Label (target): YqgQ, a protein from Schleiferilactobacillus, possibly one domain of it: MPGDIKLRNLYDVQQLLEKFGILVHLGKRLWDIELMTIELEHVYTAGLLDAKIYVKARAVLRRERENELRQQPKNHESSEQQHGR
Label (binder): the starting antibody Fv, heavy chain (HC) then light chain (LC): VH: EVQLVESGGGLVRPGRSLRLSCTVSGFTFSDDWMSWVRQAPGKGLEWISFILNKAFHYTKEYAASVKGRFTISRDDSKNIAYLQMNSLKTEDTAVYYCTRDDETDTRSGSLLKLDVWGQGTTVTVSS VL: DIQMTQSPSSLSASVGDRVTITCRTSQDIDDELAWYQQKPGKAPKLLIFDASTLQTGVPSRFSGSGSGTVFTLTISSLQPEDFAAYYCQQYDELRLTFGQGTRLEIK

Predicted structure:
């Protein structure tokens, strides 16, 4: 049942959405996170997801997005430093 | 500086209604998750309700002791959170605090650590 | 709702003592637990969140530990300003709950 799932990381949220027939795999982690956020809200506003699961999943997606944004600027800057500095 | 100021407390008779307000200054209210927590005289803390921000679809929750009688709301244009308290009982007598969690603070893997508190407003329900 | 049970309910201690307060939960809450300090006539103050993370501005003599169902708050060397009530709070469930409180008094 959806309410029994531990929601710790992006994979867990992917598994949650898959139970509603929603597959998000755009090829870039940030894009996946952003679309999953939209789809999660759609499932919630449709009355298919209780508030606890929505809030916990939404918080995971927020954290994963912030982590991805920090990693992308840092990784990009490191690559530029290797090539042009 | 972040400040929360509660108002609207007072003495009311059982069965009546009261609306509490929490005015928020010193930060972006739209990023805040707002809670009400009460403390009966000589007792511990009891969480009452929260309302999340727009990014979390204004999701609300209530303690079982108040669900159906109390309604939480917010007006992001005025930086105010409200607690509408209907069908008041003597056991609702308490100091009512508004408190918040900053939604943009991602240091926590979880939500609803209550990092800023108001001074409280006293509600007394007595015949 | 998740029940939160603190022990002891009250204790007396001297300045300089090491003090430990325990919070037990009725179900596994991972590390989704916060600790608060409340002085008489004042609002609570956040000390620790996620079981062990110290809130900004809180003295390092405060520490938290635990996961699952048993959590502790420790004050390594008690100071005069630490005499207060202490509460644990879980945020694993949306209906937040607090422990009943622990009153720490001067001996």
């Amino acid at each position: 049942m959806p309410g029994d799932i531990k929601l710790r990381n992006l994979y867990d949220v992917q598994q949650l959405l898959e139970k509603f027939g929603i597959l998000v795999h755009l090829g870039k982690r940030l894009w996946d996170i952003e679309l999953m956020t939209i789809e999660l809200e759609h499932v919630y506003t449709a009355g298919l997801l209780d508030a606890k699961i929505y809030v916990k999943a939404r918080a995971v997606l927020r954290r994963e997005r912030e982590n991805e944004l920090r990693q992308q600027p840092k990784n990009h800057e490191s690559s530029e430093q290797q090539h042009g500095r | 500086e972040v400040q929360l100021v509660e108002s609207g407390g007072g003495l009311v008779r059982p069965g009546r209604s009261l609306r509490l307000s929490c005015t928020v200054s010193g930060f972006t209210f739209s990023d805040d998750w707002m809670s009400w927590v009460r403390q009966a005289p000589g007792k511990g803390l009891e969480w009452i309700s929260f309302i999340l921000n727009k990014a979390f679809h204004y999701t609300k929750e209530y303690a079982a002791s108040v669900k159906g009688r109390f309604t939480i709301s917010r007006d992001d244009s005025k930086n105010i959170a409200y607690l509408q308290m209907n069908s008041l009982k003597t056991e609702d007598t308490a100091v009512y605090y508004c408190t918040r969690d900053d939604e943009t603070d991602t240091r926590s893997g979880s939500l609803l650590k209550l990092d800023v508190w108001g001074q409280g407003t006293t509600v007394t329900v007595s015949s | 709702d998740i029940q939160m049970t603190q022990s002891p309910s009250s204790l007396s201690a001297s300045v300089g003592d090491r003090v430990t307060i325990t919070c037990r939960t009725s179900q596994d809450i991972d590390d989704e637990l916060a600790w608060y300090q409340q002085k008489p006539g004042k609002a609570p103050k956040l000390l620790i969140f996620d079981a062990s993370t110290l809130q900004t501005g809180v003295p390092s003599r405060f520490s938290g530990s635990g996961s699952g169902t048993v959590f502790t708050l420790t004050i390594s060397s008690l100071q005069p300003e630490d005499f207060a009530a202490y509460y644990c709070q879980q945020y694993d469930e949306l209906r937040l709950t607090f422990g009943q409180g622990t009153r720490l008094e001067i001996k």

Residues are numbered sequentially along each chain. Binder residues always carry HC or LC; a residue without a chain label belongs to the target. Every structure and every outcome here is calculated from modelled interfaces, and none has been measured at the bench.

The starting design is modelled against a helical surface of the target that mixes greasy residues with many positively charged ones. The heavy chain's second loop, CDR-H2, lies across it: HC Phe56 rests against Val55, Arg58, Ala59 and Arg62, while HC His57 hydrogen-bonds to Glu41 and touches Tyr44, Thr45 and Tyr54. HC Leu52 and HC Thr59 both meet Val55, and the backbone of HC Ala55 hydrogen-bonds to Arg58. In CDR-H3, HC Glu103 forms a salt bridge with Arg62. The light chain offers acids to basic partners: LC Asp30 to Arg8, LC Glu32 and LC Asp92 to Lys56, and LC Glu93 to Lys52. LC Leu94 covers Ala51, Lys52 and Val55.

Each candidate below alters the best design so far and is compared with it.

### Candidate 1: LC Asp92→Gly

This candidate carries one mutation, LC Asp92→Gly in CDR-L3, and comes out behind in the prediction. LC Asp92 held Lys56 through a salt bridge and a backbone hydrogen bond. Glycine has no side chain, and only a faint contact with Lys52 remains. HC Phe56 also lets go of Ala59 and Arg62, though HC Thr59 gains a hydrogen bond to Tyr44. The likely cost is the lost negative charge beside a lysine. The starting design remains the best so far.

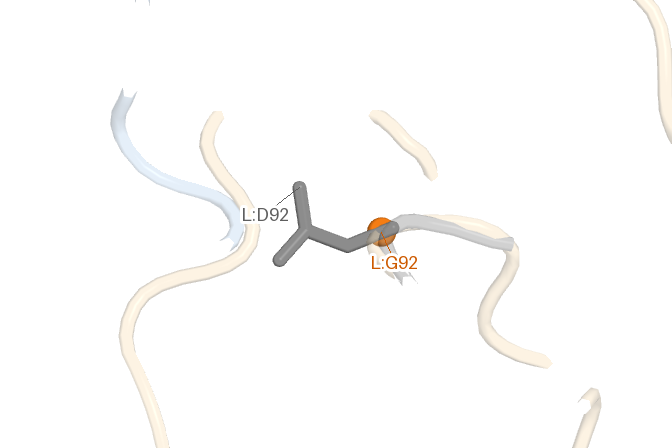
LC Asp92→Gly, old side chain gray and new residue orange, with the old binder laid onto the new pose; no target residue (blue) is close enough to be drawn. These views use one predicted model apiece and draw its polar contacts as dashes; a bond that most other predictions lack is treated as absent in the text.

### Candidate 2: HC Phe56→Ile and HC Asp105→Lys

HC Phe56→Ile in CDR-H2 and HC Asp105→Lys in CDR-H3 are tried together, and the pair comes out far behind in the prediction. The model finds no reliable placement, so no new contacts can be read. Before, HC Phe56 spanned Val55, Arg58, Ala59 and Arg62, and HC Asp105 sat at the edge of Arg62. A lysine there would probably repel that arginine, but the loss of the aromatic ring may matter as much. Neither mutation is kept.

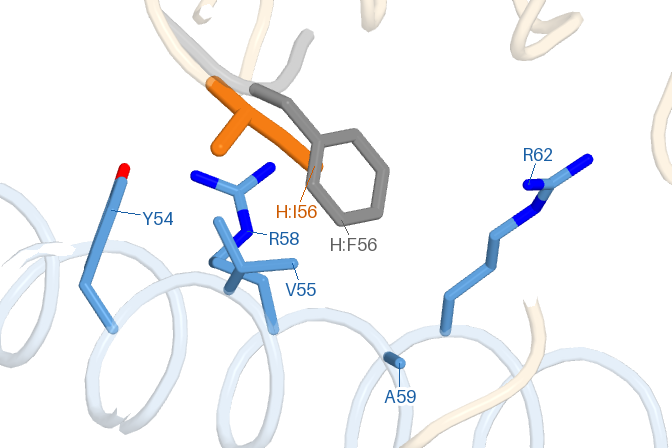
HC Phe56→Ile, with Tyr54, Val55, Arg58, Ala59 and Arg62.

### Candidate 3: LC Glu32→Asp and LC Leu94→Ile

The light chain takes two mutations, LC Glu32→Asp in CDR-L1 and LC Leu94→Ile in CDR-L3. The result falls far behind in the prediction, again without a trustworthy pose. LC Glu32 had a salt bridge with Lys56, and LC Leu94 covered Ala51, Lys52 and Val55. Both swaps preserve the general chemistry, charge in one case and greasiness in the other, so the contacts offer no ready explanation. The best design so far is unchanged.

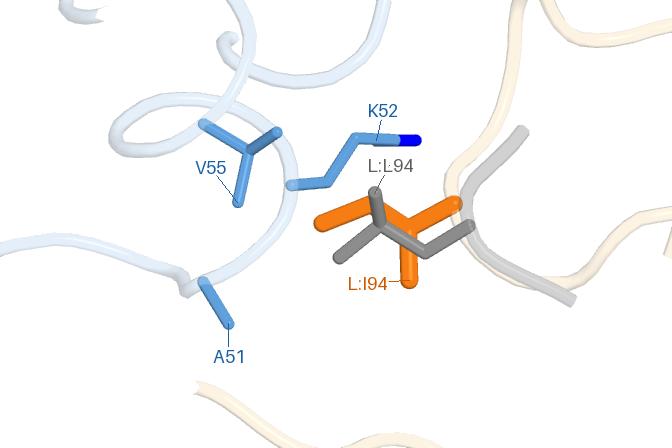
LC Leu94→Ile, with Ala51, Lys52 and Val55.

### Candidate 4: HC Ala55→Phe and HC Leu111→Asn

Here HC Ala55→Phe in CDR-H2 is combined with HC Leu111→Asn in CDR-H3. The candidate comes out far behind in the prediction, and its binding pose cannot be trusted. HC Ala55 had contributed a backbone hydrogen bond to Arg58, and HC Leu111 had rested against Ala59. Polar asparagine probably suits Ala59 less well than leucine does, but the pair cannot be untangled. Both mutations are dropped.

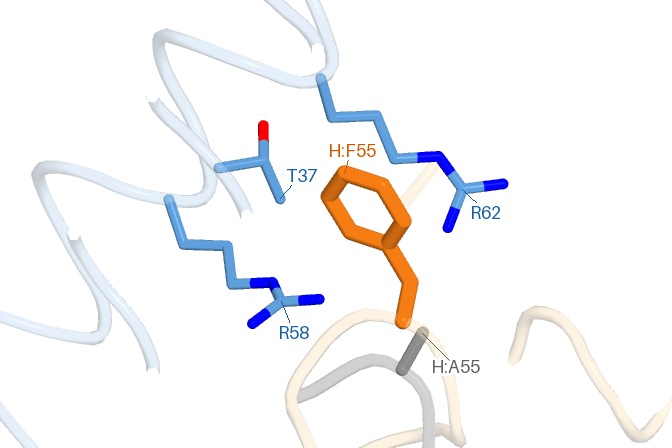
HC Ala55→Phe, with Thr37, Arg58 and Arg62.

### Candidate 5: HC Phe56→Tyr and HC Ser108→Asp

HC Phe56→Tyr is joined by HC Ser108→Asp in CDR-H3, and the combination comes out behind in the prediction. Tyrosine still meets Val55 and Arg58 but loses Ala59 and Arg62. HC Ser108 had no steady contact, and its aspartate replacement only grazes Arg63. The added hydroxyl may make tyrosine a less comfortable neighbour for Ala59 than phenylalanine was. The best design so far stands.

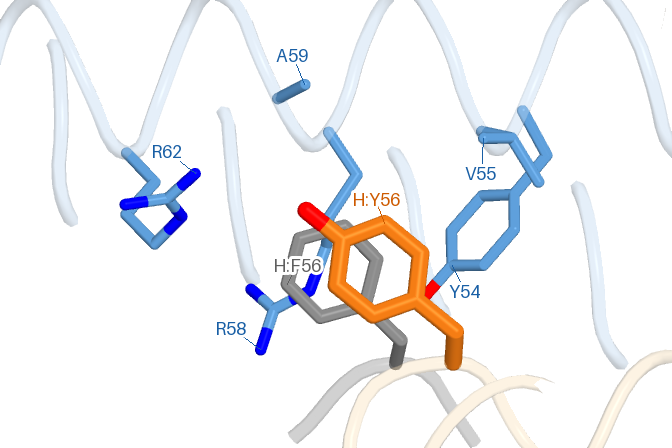
HC Phe56→Tyr, with Tyr54, Val55, Arg58, Ala59 and Arg62.

### Candidate 6: HC Asp101→Ser and HC Ser108→Arg

Two CDR-H3 mutations, HC Asp101→Ser and HC Ser108→Arg, come out ahead in the prediction. Neither position touches the target steadily before or after. The model even loses contacts elsewhere: HC Phe56 with Arg62, and the salt bridge from LC Asp92 to Lys56. The contacts therefore don't explain the gain, nor which mutation supplies it. Both are carried forward in a new best design so far.

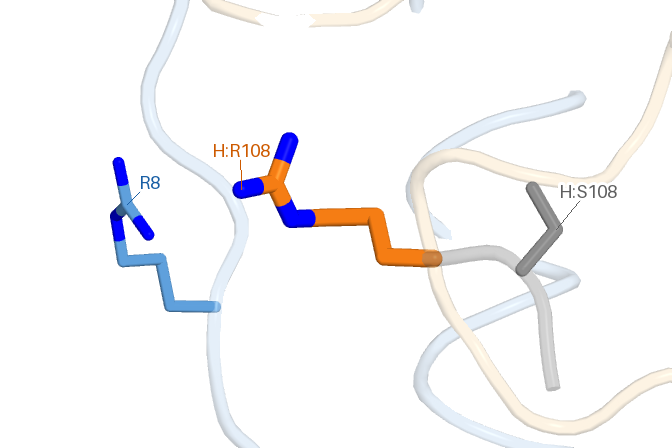
HC Ser108→Arg, with the old binder laid onto the new pose and Arg8 drawn.

### Candidate 7: HC Asp31→Glu and HC Thr59→Asp

HC Asp31→Glu in CDR-H1 and HC Thr59→Asp in CDR-H2 together come out far behind in the prediction, with no dependable pose. HC Asp31 had no steady contact to lose, whereas HC Thr59 rested against Val55. A charged aspartate is probably a poor neighbour for that greasy valine, though the companion mutation leaves some doubt. The best design so far keeps its original residues at both positions.

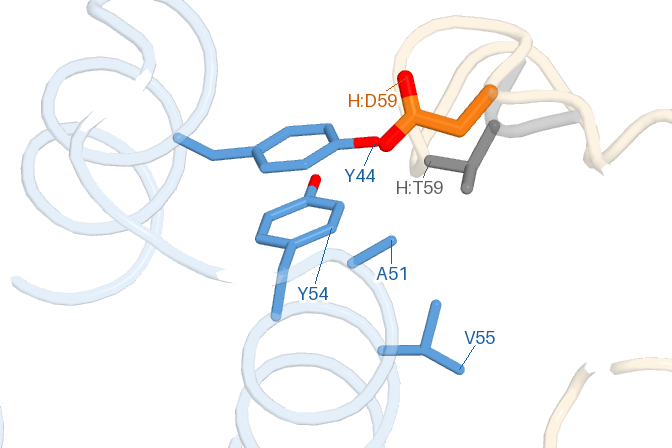
HC Thr59→Asp, with the variant laid onto the earlier design's pose and Tyr44, Ala51, Tyr54 and Val55 drawn.

### Candidate 8: HC Thr28→Tyr and HC His57→Asn

With HC Thr28→Tyr in CDR-H1 and HC His57→Asn in CDR-H2, the candidate comes out behind in the prediction. Position 28 has no steady contact either way. HC His57 had hydrogen-bonded to Glu41 and touched Glu41, Tyr44, Thr45 and Tyr54; asparagine keeps only Tyr54. Losing the polar link to Glu41 is a plausible cost. HC His57 and HC Thr28 stay.

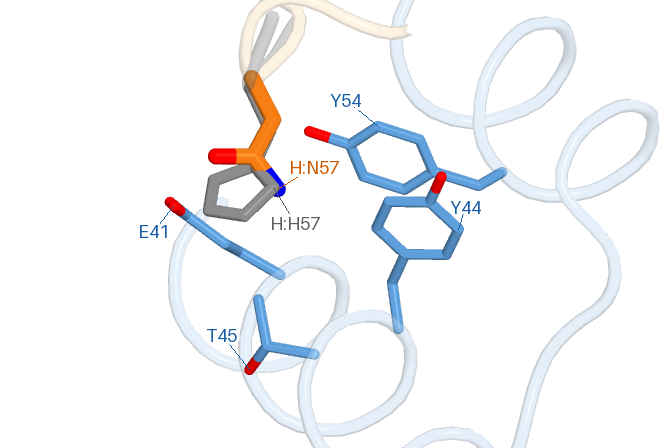
HC His57→Asn, with Glu41, Tyr44, Thr45 and Tyr54.

### Candidate 9: HC His57→Phe and HC Lys113→Ala

HC His57→Phe comes with HC Lys113→Ala in CDR-H3, and this version trails the best design so far in the prediction. Phenylalanine still lies against Glu41, Tyr44, Thr45 and Tyr54 but cannot hydrogen-bond to Glu41 through its greasy side chain, which may be the weakness. The binder shifts, and LC Asp92 regains its links to Lys56 without rescuing the result. HC Lys113 had no steady contact, and neither does its replacement. Nothing is carried forward.

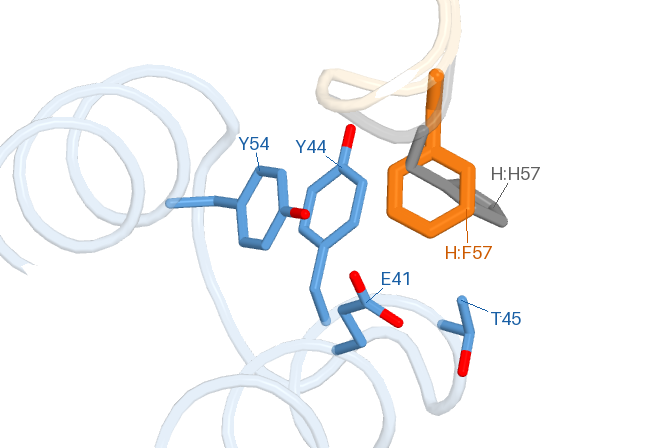
HC His57→Phe, with Glu41, Tyr44, Thr45 and Tyr54.

### Candidate 10: HC His57→Ser and HC Lys113→Ala

HC His57→Ser, again accompanied by HC Lys113→Ala, comes out ahead in the prediction. Serine hydrogen-bonds to both Glu41 and Tyr54 while still touching Tyr44 and Tyr54. Candidate 9 differs only at HC position 57, so the model prefers serine to phenylalanine there, plausibly because serine's hydroxyl can serve these polar partners. Whether serine alone beats histidine is not isolated. Both mutations enter the new best design so far.

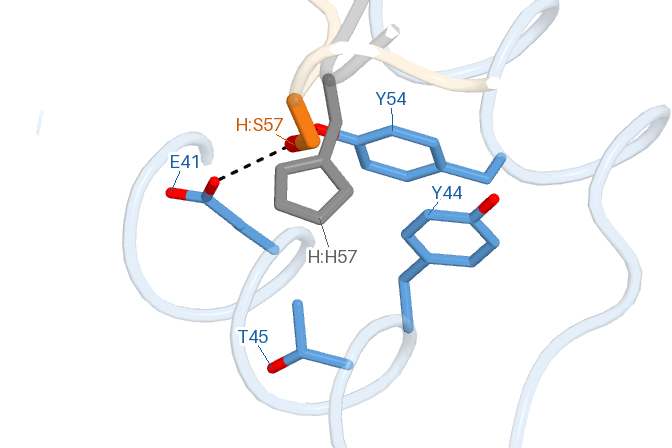
HC His57→Ser, with Glu41, Tyr44, Thr45 and Tyr54.

### Candidate 11: HC Leu52→Arg and HC Ser57→Gly

Two CDR-H2 mutations, HC Leu52→Arg and HC Ser57→Gly, leave the candidate far behind in the prediction and without a believable pose. HC Leu52 had rested against Val55; HC Ser57 had bonded to Glu41 and Tyr54. Glycine lacks the hydroxyl and arginine puts charge where a greasy residue sat, so either could be to blame. The best design so far retains leucine and serine.

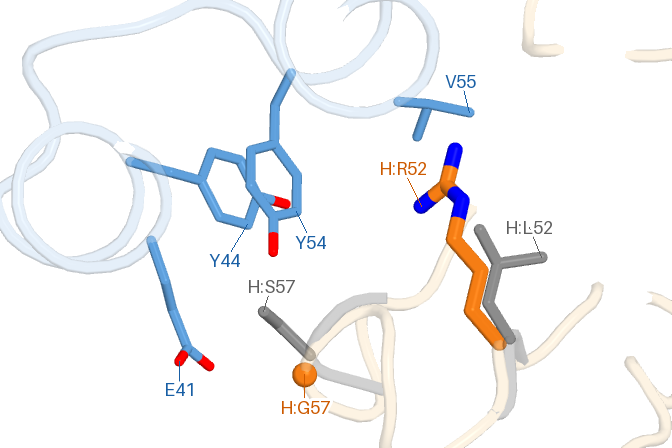
HC Ser57→Gly and HC Leu52→Arg, with the variant laid onto the earlier design's pose and Glu41, Tyr44, Tyr54 and Val55 drawn.

### Candidate 12: HC Phe56→Trp and HC Thr106→Pro

HC Phe56→Trp is paired with HC Thr106→Pro in CDR-H3, and the result comes out far behind in the prediction. Tryptophan, also aromatic, keeps Val55, Arg58 and Ala59. Proline gives up Arg62 and Arg63 for a marginal brush with Glu66 and Arg70. The binder shifts, costing HC Leu52 its contact with Val55 and HC Ser57 its contacts with Tyr54. These losses fit the poor result, but which mutation causes them is unclear. Both are discarded.

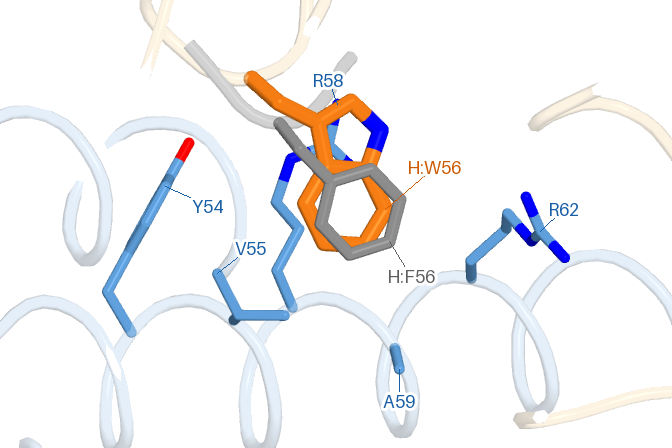
HC Phe56→Trp, with Tyr54, Val55, Arg58, Ala59 and Arg62.

### Candidate 13: HC Thr59→Ala

HC Thr59→Ala stands alone here, and it comes out far behind in the prediction. In the best design so far, HC Thr59 hydrogen-bonds to Tyr44 and rests against Val55. Alanine has no hydroxyl, and leaves only weak contact with Tyr44, Tyr54 and Val55. Renewed links from LC Asp92 to Lys56 do not make up for it. The lost hydrogen bond is the likeliest reason, and threonine stays.

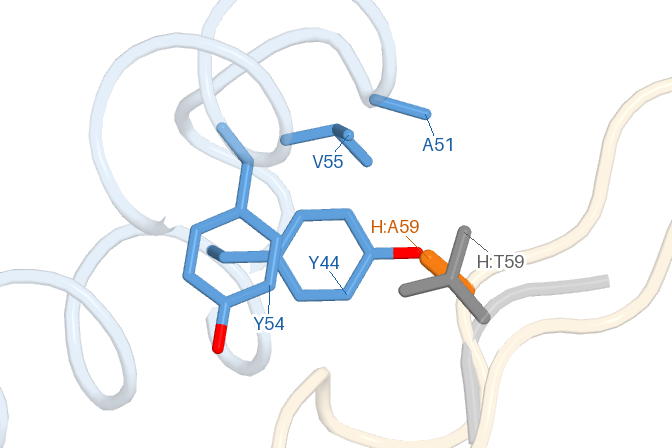
HC Thr59→Ala, with Tyr44, Ala51, Tyr54 and Val55.

### Candidate 14: HC Ala55→Glu

A single mutation, HC Ala55→Glu, comes out about level with the best design so far in the prediction. The backbone hydrogen bond to Arg58 survives, and the new side chain forms salt bridges with Arg58 and Arg62. Opposite charges should suit each other, yet the contacts alone don't show why this brings no advantage. Alanine is retained.

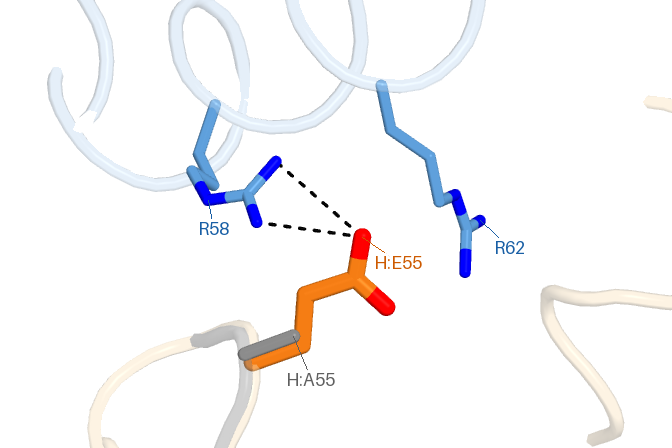
HC Ala55→Glu, with Arg58 and Arg62.

### Candidate 15: HC Glu103→Gln

HC Glu103→Gln, on its own in CDR-H3, comes out ahead in the prediction. Glutamate's salt bridge with Arg62 gives way to a hydrogen bond from neutral glutamine. Meanwhile HC Phe56 regains Arg62, and HC Thr106 reaches Glu66. Glutamine can still satisfy arginine without a charge, and the fuller contacts around it may account for the gain. This mutation is carried forward in the new best design so far.

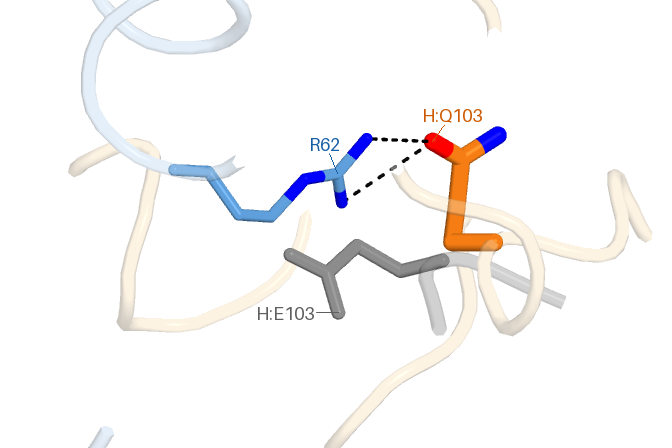
HC Glu103→Gln, with Arg62.

### Candidate 16: HC Leu52→Phe and LC Glu32→Asp

HC Leu52→Phe and LC Glu32→Asp come together, and the candidate ends up behind in the prediction. Phenylalanine meets Val55 just as leucine did, and LC Leu94 gains contact with Val55 too. LC position 32 has no steady contact in either version. Nothing in these contacts explains the setback, so the best design so far is left as it was.

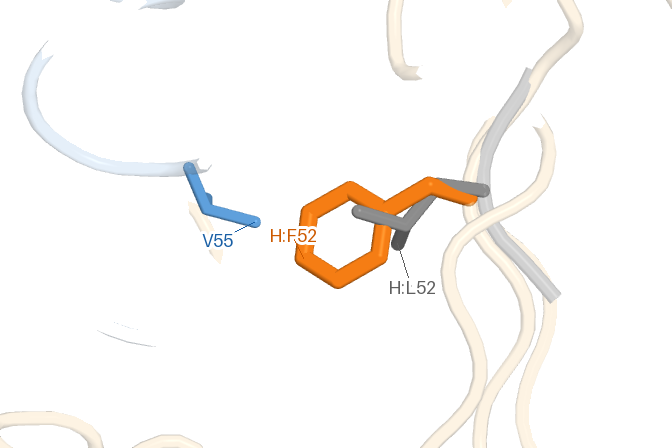
HC Leu52→Phe, with Val55.

### Candidate 17: HC Gly109→Leu and HC Ser110→Gly

Neighbouring CDR-H3 mutations, HC Gly109→Leu and HC Ser110→Gly, draw about level with the best design so far in the prediction. Neither original residue had a steady contact. The new leucine covers Ala59 and Val60, a sensible greasy match, while glycine merely skirts Ala59. The extra contact brings no predicted benefit, for reasons the model doesn't reveal. The pair is not adopted.

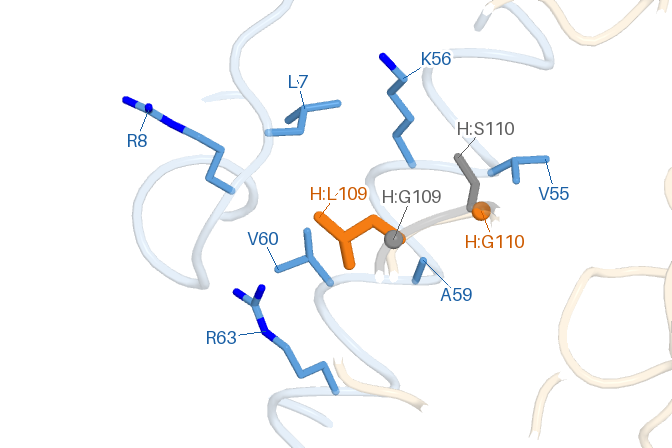
HC Gly109→Leu and HC Ser110→Gly, with Leu7, Arg8, Val55, Lys56, Ala59, Val60 and Arg63.

### Candidate 18: HC Ser30→Tyr and HC Ser57→Tyr

HC Ser30→Tyr in CDR-H1 and HC Ser57→Tyr in CDR-H2 together come out behind in the prediction. Position 30 stays clear of steady contact. At position 57, tyrosine touches Glu41, Tyr44, Thr45 and Tyr54 but loses serine's hydrogen bonds to Glu41 and Tyr54; HC Thr59 also loses its bond to Tyr44. More surface contact probably fails to repay the lost polar links. Neither mutation is kept.

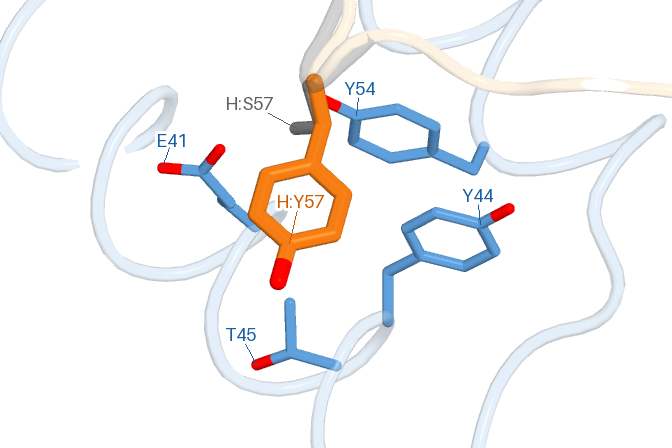
HC Ser57→Tyr, with Glu41, Tyr44, Thr45 and Tyr54.

### The best design overall

The best design overall is the one reached with HC Glu103→Gln. It also carries HC His57→Ser, HC Asp101→Ser, HC Ser108→Arg and HC Lys113→Ala, and comes out far ahead of the starting design in the prediction.

Final design, HC then LC: VH: EVQLVESGGGLVRPGRSLRLSCTVSGFTFSDDWMSWVRQAPGKGLEWISFILNKAFSYTKEYAASVKGRFTISRDDSKNIAYLQMNSLKTEDTAVYYCTRSDQTDTRRGSLLALDVWGQGTTVTVSS VL: DIQMTQSPSSLSASVGDRVTITCRTSQDIDDELAWYQQKPGKAPKLLIFDASTLQTGVPSRFSGSGSGTVFTLTISSLQPEDFAAYYCQQYDELRLTFGQGTRLEIK

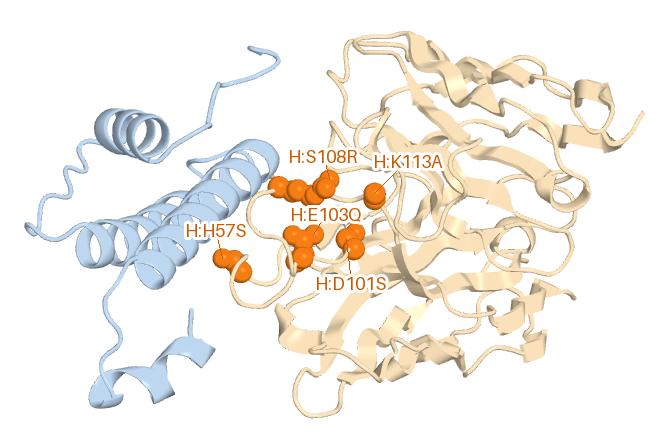
The whole final complex, target pale blue and binder pale orange, with the side chains that differ from the start as orange spheres.

### What this target wants from a binder

The predictions favor a heavy chain whose CDR-H2 matches a mixed surface. At HC 56, phenylalanine serves Val55, Arg58, Ala59 and Arg62; isoleucine, tyrosine and tryptophan all fell behind, though each had a companion mutation. At HC 57, a small hydroxyl side chain that bonds to Glu41 and Tyr54 looks best, and larger aromatics there gain contact without gaining rank. HC Thr59 is the firmest lesson: removing its hydroxyl alone was very costly, and aspartate, in a pair, also failed.

HC 52 appears to want leucine against Val55, since arginine and phenylalanine both lost, but only in pairs. HC 55 accepts glutamate without benefit. At HC 103, neutral glutamine is favored over glutamate facing Arg62, so a salt bridge is not automatically the better choice.

On the light chain, an acid at LC 92 is worth keeping: glycine alone fell behind, and in the final model LC Asp92 and LC Glu93 both pair with Lys52. LC Leu94 covers Ala51 and Lys52, though its one replacement was tested only in a pair.

What to avoid, on this evidence, is giving up hydrogen bonds to Glu41 or Tyr44 for bulk, or assuming that added contacts mean stronger predicted binding. The gain that came with HC Ser101 and HC Arg108 remains unexplained by contacts, so it is better treated as an observation than a rule.